# Lecture Notes: Reworking a Minibinder Surface Against a Serine Hydrolase Family Protein

The target is a serine hydrolase family protein from Pasteurellaceae.

Target sequence: MRKQLYITHGYTANSQSHWFQWLKNQLIPHQIHTNIFDMPDSSKPNPQIWLAHHQTYINQCDENTVFIGHSLGCIATLRYLQRQKKKIKGLILVAGFDEPLDNLPELTSFTLQRIYYPELIANIPQRIVIGSSNDEVVAPKYTQKLAANLQASYLTVENAGHFLARQGFTEFPLLLKECLNIFNG

Starting binder sequence: MSKSLELVDADGKLVGTVNIPEEGIFKIFLFYKSDGSDDFDEYEVSTFSEAVKIVKEALKKYPNVNVVLLRPEGKATEVLLKVSSKDVKLKEEQ

Folding the sequences together gives this model.
């Protein structure tokens, strides 16, 4: 099976946002096929519709597959993966959360089902969570708690905000390095 | 080409209208708990008539189901319908 990467964007974003296309382009020479989703109605996201979209468009979920989520895309990815009961190569979650956010109560519906972390941990040998020291959209405590629940390596980037294009994140070399390390390991 | 579907409440009052293409790939997801459960059945059909039959039967049969009808197009998904059996039924043909 080919080296496959899937990227799920967050609230109000799309496949052209931030660093997603840059990362895809950087991975082409490495023979890594990258799909960046355009999740339906990202300004009024619905967890069942996003799960249905993943179910429809993910056609490879195996030991050559890596998933990356950003923000809301992190929990959406976990919700998909917990149903698959399949071993994958790795998982990277950027500025994610798995519980209600005080400042974004409209996203709470994505967090109402419990994530069953023991099975995910058993199926995903390489797990990384990346957070920012000054994230004002998803406060760092939420991303730290997600990393603890997932028993993931936790990487902090100083003053990265929420990893948005307007905060300087149109490229993301740390993420590229971690992604390549997963596929090579 | 598309056809119009009318959604009615328990009293037969019109509560919505949706346009559905007559042909194409349709995905139907039946989420069996409206409390946010991820448990679902999935169907794929290629005609309006088949899609409507599944949706209509699900809304009639299950008291607590969310029905999501999607049309995948390339890399995008058009959401044609998202309704709960607690709220709506499809209007019966004349």
């Amino acid at each position: 099976m080919r080296k496959q990467l899937y990227i799920t964007h967050g609230y109000t974003a799309n496949s052209q946002s931030h660093w997603f296309q840059w990362l895809k382009n950087q991975l082409i020479p490495h023979q890594i096929h990258t799909n960046i989703f355009d999740m339906p109605d990202s300004s009024k996201p619905n967890p069942q519709i996003w799960l249905a979209h993943h179910q429809t468009y993910i056609n490879q979920c195996d030991e050559n597959t890596v998933f990356i989520g950003h923000s809301l895309g992190c929990i959406a990815t976990l919700r998909y993966l917990q149903r698959q009961k399949k071993k994958i190569k790795g998982l990277i979650l950027v500025a994610g959360f798995d519980e209600p956010l005080d400042n974004l109560p409209e996203l709470t519906s994505f967090t109402l089902q419990r994530i069953y972390y023991p099975e995910l941990i058993a199926n995903i040998p390489q797990r990384i969570v990346i957070g920012s020291s000054n994230d004002e959209v998803v406060a760092p405590k939420y991303t730290q708690k997600l990393a603890a629940n997932l028993q993931a390596s936790y990487l902090t980037v100083e003053n990265a905000g929420h990893f948005l294009a307007r905060q300087g994140f149109t490229e993301f070399p740390l993420l590229l390095k971690e992604c390549l390390n997963i596929f090579n390991g | 080409m598309s056809k119009s579907l009318e959604l009615v409440d328990a009293d037969g009052k019109l509560v919505g209208t949706v346009n559905i293409p007559e042909e194409g790939i349709f995905k139907i997801f039946l989420f069996y708990k409206s409390d946010g459960s991820d448990d679902f059945d999935e169907y794929e059909v290629s005609t309006f008539s088949e899609a409507v039959k599944i949706v209509k039967e699900a809304l009639k049969k299950y008291p607590n189901v969310n029905v999501v009808l999607l049309r995948p197009e390339g890399k995008a998904t058009e959401v044609l319908l998202k309704v709960s059996s607690k709220d709506v039924k499809l209007k019966e043909e004349q």

Every structure and binding effect in these notes is computed by structure-based prediction; none has been measured.

## 1. Gly36, Asp38, Glu73 and Val79

Honestly, the G36L, D38E, E73I, V79L mutant looks like a step backward in predicted affinity. Binder residues Gly36 and Asp38 sit in the loop between strands 3 and 4. Gly36 gives up a backbone hydrogen bond to target Gln113, and Leu36 rests on target Leu112 instead. Glu38 keeps the salt bridge to target Arg79 and adds a hydrogen bond to Gln82. On strand 5, Ile73 loses the backbone hydrogen bond to target Tyr57, while Leu79 still covers Ile49. The two lost backbone bonds may outweigh the gains, but four changes came together. The starting design remains the best design so far.

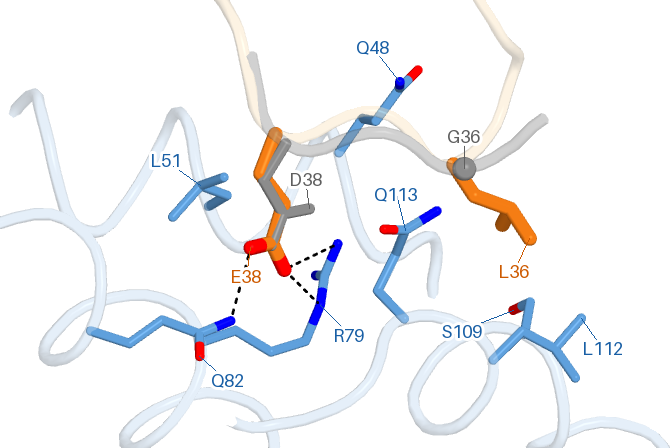
Close-up of G36L and D38E, with the old side chains gray, the new ones orange and target residues including Arg79, Gln82, Leu112 and Gln113 blue. Dashes in these pictures mark polar contacts in a single prediction; the text counts only contacts that most of the models share.

## 2. Phe31, Lys33, Gly36 and Val68

Status of F31A, K33N, G36A, V68E: predicted affinity sharply diminished versus the best design so far. Before the change, Phe31 on strand 3 lies against target Gln48, Gly36 holds its backbone bond to Gln113, and Lys33 and Val68 make only faint contact with Gln48 and Ile49. Afterward the model cannot place the binder reliably, so there are no new contacts to read. A plausible inference is that alanine is too small to replace the phenylalanine surface, and that a charged Glu68 suits nonpolar Ile49 poorly. The mutant is set aside.

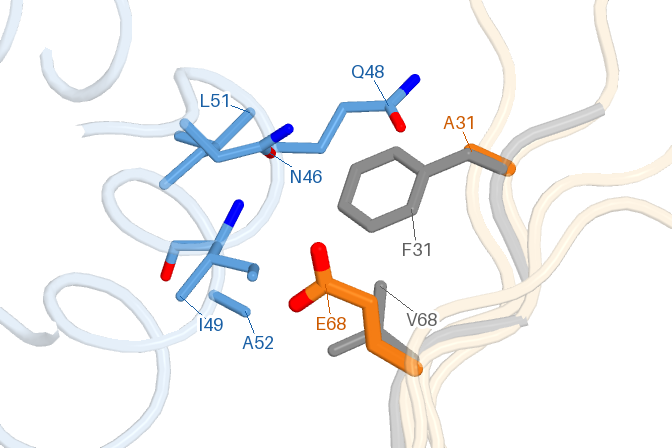
Close-up of F31A and V68E, laid onto the earlier design's pose, near target residues Gln48, Ile49, Leu51 and Ala52.

## 3. Asp38

As a result of D38V, predicted affinity toward the target is gained. Asp38 had a salt bridge with target Arg79, contact with Leu51 and Gln113, and a backbone hydrogen bond to Arg83. Val38 gives up the salt bridge but lies against Leu51, Arg79 and Arg83, and its backbone now bonds to both Arg83 and Gln113. Nearby, Phe40 gains a backbone bond to Arg83. Since this is the only substitution, the gain belongs to it. Probably a nonpolar side chain suits Leu51 well enough to repay the lost charge pair. D38V is carried forward.

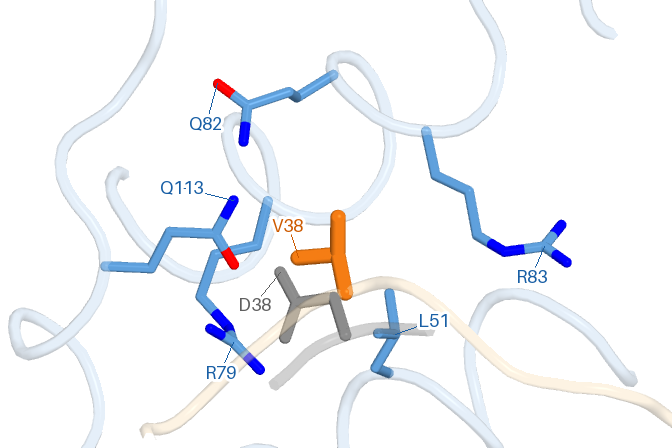
Close-up of D38V, with target residues Leu51, Arg79, Arg83 and Gln113 drawn.

## 4. Phe40, Lys75 and Lys82

The F40L, K75L, K82E form of the binder is predicted to grip the target far less tightly. Phe40, on strand 4, had covered target Leu51, Gln55 and Arg83. Lys75 made slight contact with His53 and Tyr57, and Lys82, on strand 6, lay along Asn46 and Ile49. None of this can be followed into the mutant, because its modelled placement is unreliable. Leucine is smaller than phenylalanine and not aromatic, so lost coverage at position 40 is a reasonable suspicion, though no variant separates it from the other two changes. The D38V design still leads.

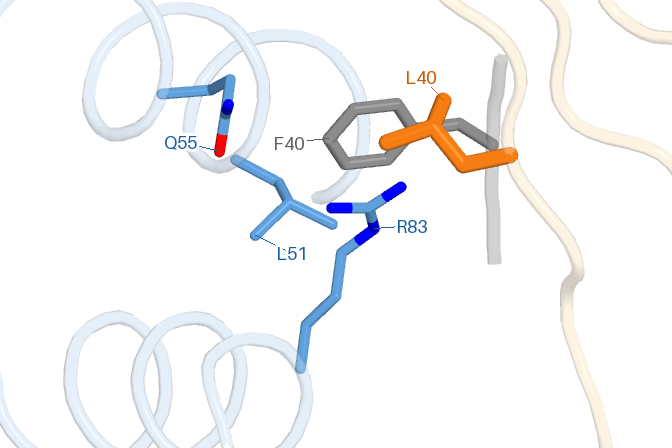
Close-up of F40L, laid onto the earlier design's pose, beside target residues Leu51, Gln55 and Arg83.

## 5. Lys27, Asn66, Lys75 and Lys82

Honestly, the K27N, N66K, K75F, K82F mutant looks like a large step backward in the predictions. Lys27 had rested on target Thr56, Asn66 had hydrogen-bonded to Gln48, and Lys82 had covered Asn46 and Ile49; Lys75 had little contact to lose. Again no dependable pose survives. The short, uncharged Asn27 cannot reach as far as lysine, and Lys66 brings a positive charge where a neutral amide had paired with Gln48. Either may contribute, but the mixture hides the cause. Nothing is carried forward.

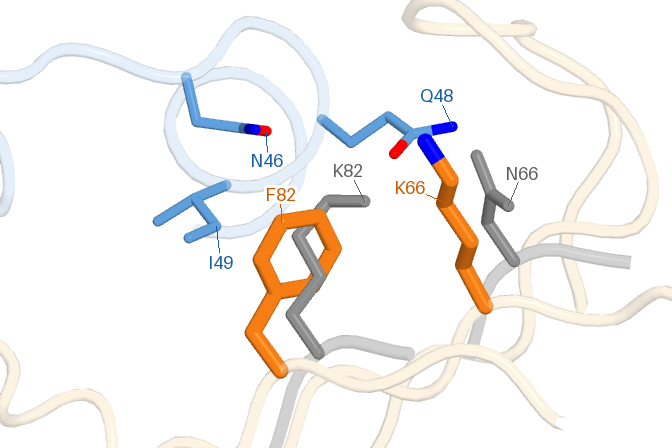
Close-up of N66K and K82F, with target residues Asn46, Gln48 and Ile49 drawn.

## 6. Asn19, Glu73, Ala76 and Lys82

Status of N19T, E73K, A76K, K82F: predicted affinity improved over the best design so far. Position 19 has no steady contact with the target before or after. Lys73 makes a backbone hydrogen bond to target Tyr57 where Glu73 had only grazed it, and Lys76 keeps the backbone bond Ala76 already had. Phe82 covers the same Asn46 and Ile49 as Lys82 did, presumably offering Ile49 a better nonpolar partner. In the strand 3–4 loop, Ser34, Asp35 and Ser37 gain backbone bonds to Gln48, while Asn66 loses its packing there. The credit is shared among four substitutions, and all four are carried forward.

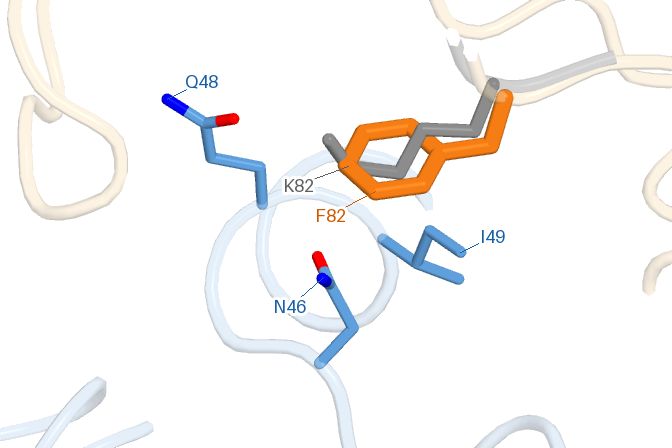
Close-up of K82F, with target residues Asn46, Gln48 and Ile49 drawn.

## 7. Asp39, Glu42, Lys73 and Lys75

As a result of D39N, E42Y, K73V, K75N, predicted affinity toward the target is lost, and by a large margin. Glu42 had hydrogen-bonded to target Gln55; Tyr42 finds no steady partner. Val73 loses the backbone bond to Tyr57. Asn75 removes a positive charge that sat near target Lys24, yet makes only weak contacts in return, and Asn39 changes little. Backbone bonds from Ser34 and Asp35 to Gln48, and from Gly36 to Arg79, also vanish. The shared loss of hydrogen bonds is the likeliest reason, with no single culprit shown. The previous best stands.

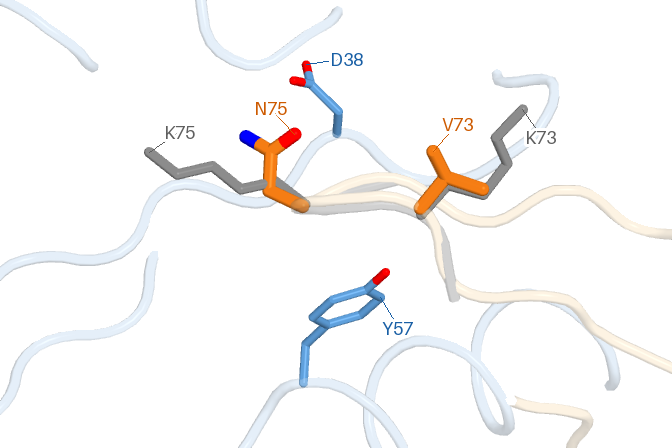
Close-up of K73V and K75N, with target residues Asp38 and Tyr57 drawn.

## 8. Phe31, Ser37 and Lys75

The F31I, S37R, K75M form of the binder is predicted to grip the target far less tightly. Ile31 still lies against target Gln48, but it is not aromatic. Ser37 had a backbone bond to Gln48; Arg37 loses it and places its positive charge near target Lys85. Met75 relieves the similar clash of charges with Lys24 but gains only weak contacts. The backbone bonds of Ser34, Asp35 and Gly36 disappear too. Repulsion at position 37 probably hurts, though its share cannot be isolated. These changes are dropped.

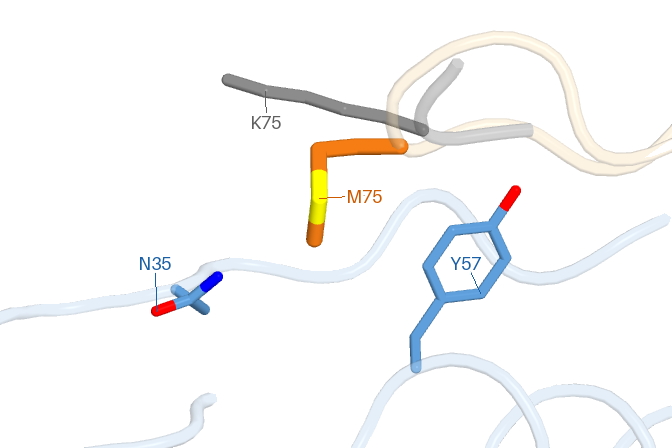
Close-up of K75M, with target residues Asn35 and Tyr57 drawn.

## 9. Phe31, Lys73 and Lys76

Honestly, the F31N, K73W, K76V mutant looks like a large step backward in predicted affinity. Phe31 had lain against target Gln48, while Lys73 and Lys76 had each given a backbone hydrogen bond to Tyr57. With all three replaced, the model settles on no trustworthy pose. Asn31 is smaller and polar, so it likely cannot supply phenylalanine's nonpolar surface; what Trp73 and Val76 add to the damage is unknown. The best design so far is unchanged.

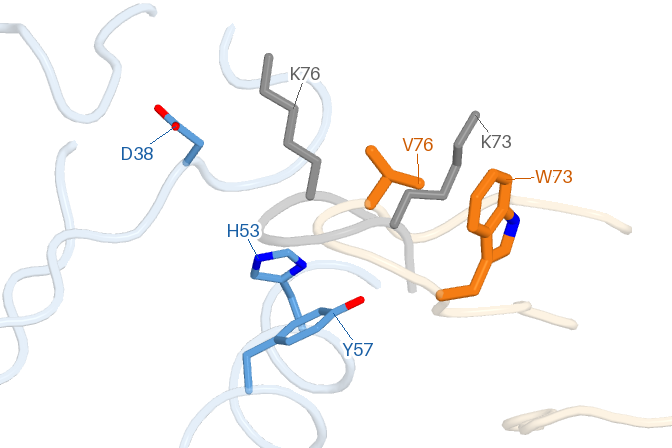
Close-up of K73W and K76V, with target residues Asp38, His53 and Tyr57 drawn.

## 10. Tyr32, Ser34, Phe82 and Ser84

Status of Y32P, S34P, F82K, S84N: predicted affinity retained from the best design so far. Positions 32 and 84 have no steady target contact in either version. Pro34 loses the backbone bond to target Gln48, and Lys82 keeps Ile49 but lets go of Asn46. Asp35 loses its bond to Gln48 and Val38 its contact with Gln113, while Ser37 gains a hydrogen bond to Gln113. Small losses and one gain may roughly cancel. Without a clear advantage, the mutant is not adopted.

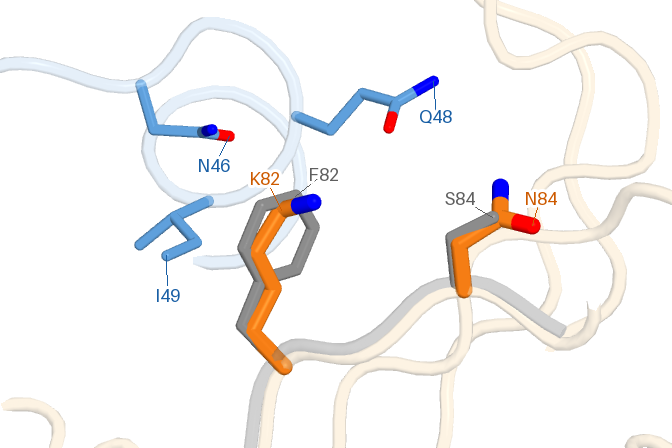
Close-up of F82K and S84N, with target residues Asn46, Gln48 and Ile49 drawn.

## 11. Glu6, Ser84 and Glu92

As a result of E6K, S84N, E92S, predicted affinity toward the target is neither gained nor lost. None of these binder positions has a steady contact with the target, before or after. The one recorded difference is that Val68 no longer rests on target Ile49. Changing charge this far from the interface apparently matters little. The best design so far is kept.

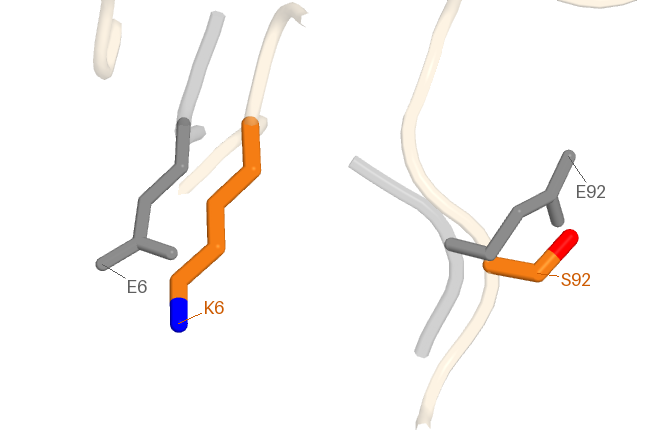
Close-up of E6K and E92S, with no target residue close enough to be drawn.

## 12. Lys27

The K27Q form of the binder is predicted to grip the target far less tightly. Lys27, on strand 3, had lain against target Thr56. Glutamine is polar but shorter and uncharged, and with it the model loses its confident placement. This substitution stands alone, so the drop is its own. Lost length or charge may be responsible, but one contact with Thr56 does not explain so large an effect. Lysine stays.

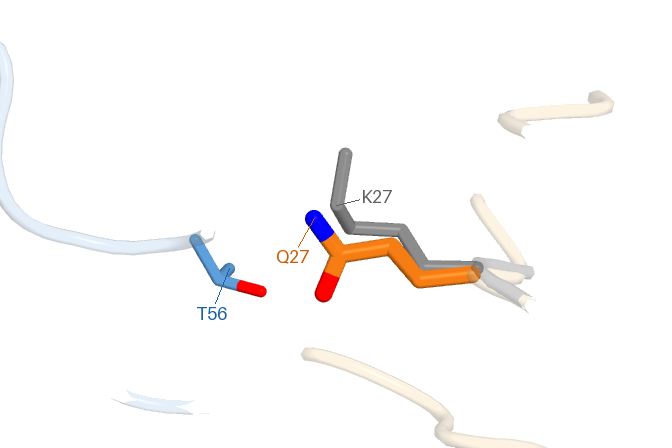
Close-up of K27Q, laid onto the earlier design's pose, beside target residue Thr56.

## 13. Asp35

Honestly, the D35E mutant looks like a wash in predicted affinity. Glu35 keeps both the negative charge and the backbone hydrogen bond to target Gln48. Around it, Ser34 and Ser37 lose their backbone bonds to Gln48, while Asn66 gains contact with that same residue. Conserved charge probably makes the exchange mild. Aspartate is retained.

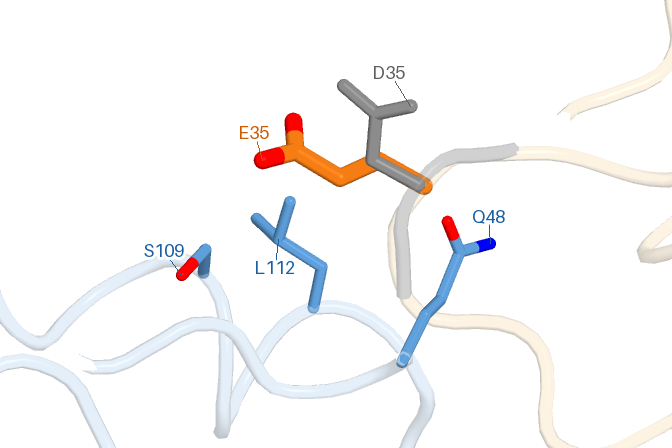
Close-up of D35E, with target residues Gln48, Ser109 and Leu112 drawn.

## 14. Lys33, Ser34 and Lys60

Status of K33G, S34P, K60E: predicted affinity improved over the best design so far. Lys33 and Lys60 had no steady target contact, and their replacements have none. Pro34 loses the backbone bond to target Gln48, as does neighboring Asp35. The gain is at Phe31, which now reaches Leu51 as well as Gln48, a sensible nonpolar pairing. That may help, but the contacts do not fully explain the result, nor say which substitution matters. All three are carried forward.

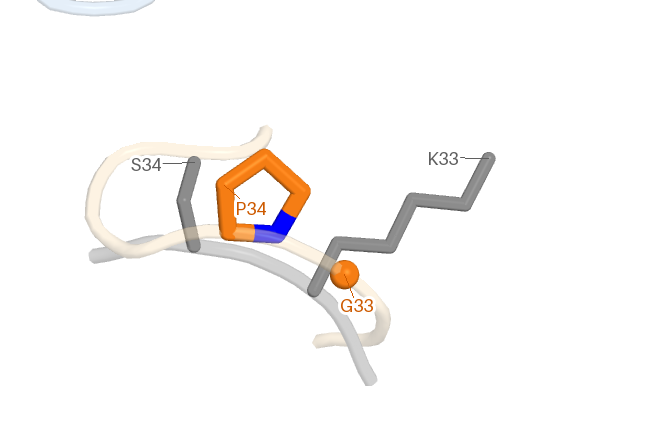
Close-up of K33G and S34P, with no target residue close enough to be drawn.

## 15. Phe29, Ser37 and Lys76

As a result of F29L, S37V, K76Q, predicted affinity toward the target is lost, and heavily. Leu29 still touches target Ala52 but no longer Gln55, as expected of a smaller side chain. Val37 and Gln76 keep their backbone bonds to Gln48 and Tyr57. Glu42 gains contact with Gln55, but Val68 loses Ile49 and Thr77 loses Pro40. The smaller Leu29 is a reasonable suspect, not a proven one. The mutant is rejected.

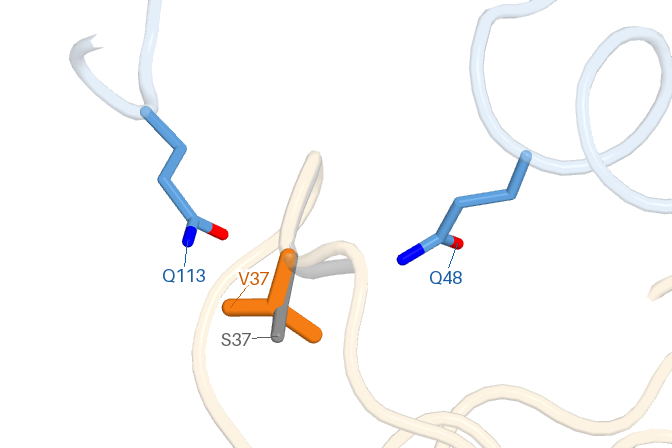
Close-up of S37V, with target residues Gln48 and Gln113 drawn.

## The Best Design and Its Lessons

The overall best is the design from the fourteenth mutant, predicted to bind far better than the start. It carries N19T, K33G, S34P, D38V, K60E, E73K, A76K and K82F.

Final binder sequence: MSKSLELVDADGKLVGTVTIPEEGIFKIFLFYGPDGSVDFDEYEVSTFSEAVKIVKEALEKYPNVNVVLLRPKGKKTEVLLFVSSKDVKLKEEQ

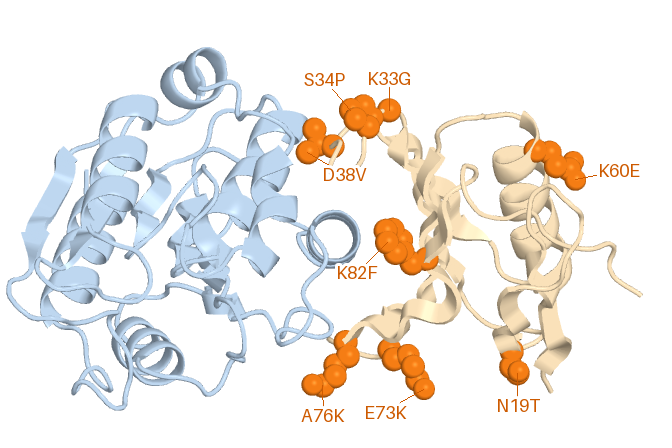
The whole final complex, with the target pale blue, the binder pale orange and the side chains that differ from the start shown as orange spheres.

The predictions favor a binder that lays nonpolar and aromatic side chains over the target's Gln48–Leu51–Gln55 surface. Phe29, Phe31 and Phe40 do this work, and every mutant that replaces one of them falls far behind, though always alongside other changes. Position 38 has the clearest lesson: valine beats aspartate on its own, so a nonpolar side chain against Leu51 is preferred to a salt bridge with Arg79.

Position 27 wants lysine; glutamine alone is enough to spoil the prediction. At position 82, phenylalanine belongs to an improved design and lysine to one that merely holds level, while glutamate appears only in a failing mixture. Val79 and Val68 offer nonpolar contact to Ile49.

Hydrogen bonds hold the edges. Glu42 pairs with Gln55, Asn66 with Gln48 and Thr77 with His53, while the backbones at 73, 74 and 76 bond to Tyr57. Lysine at 73 keeps that bond; isoleucine and valine there lose it, in mutants that fare worse.

What to avoid, with less certainty because the evidence is mixed, is shrinking the phenylalanines, adding positive charge at 37 near target Lys85, or replacing Gly36. Positions far from the target, such as 6, 84 and 92, appear to offer little.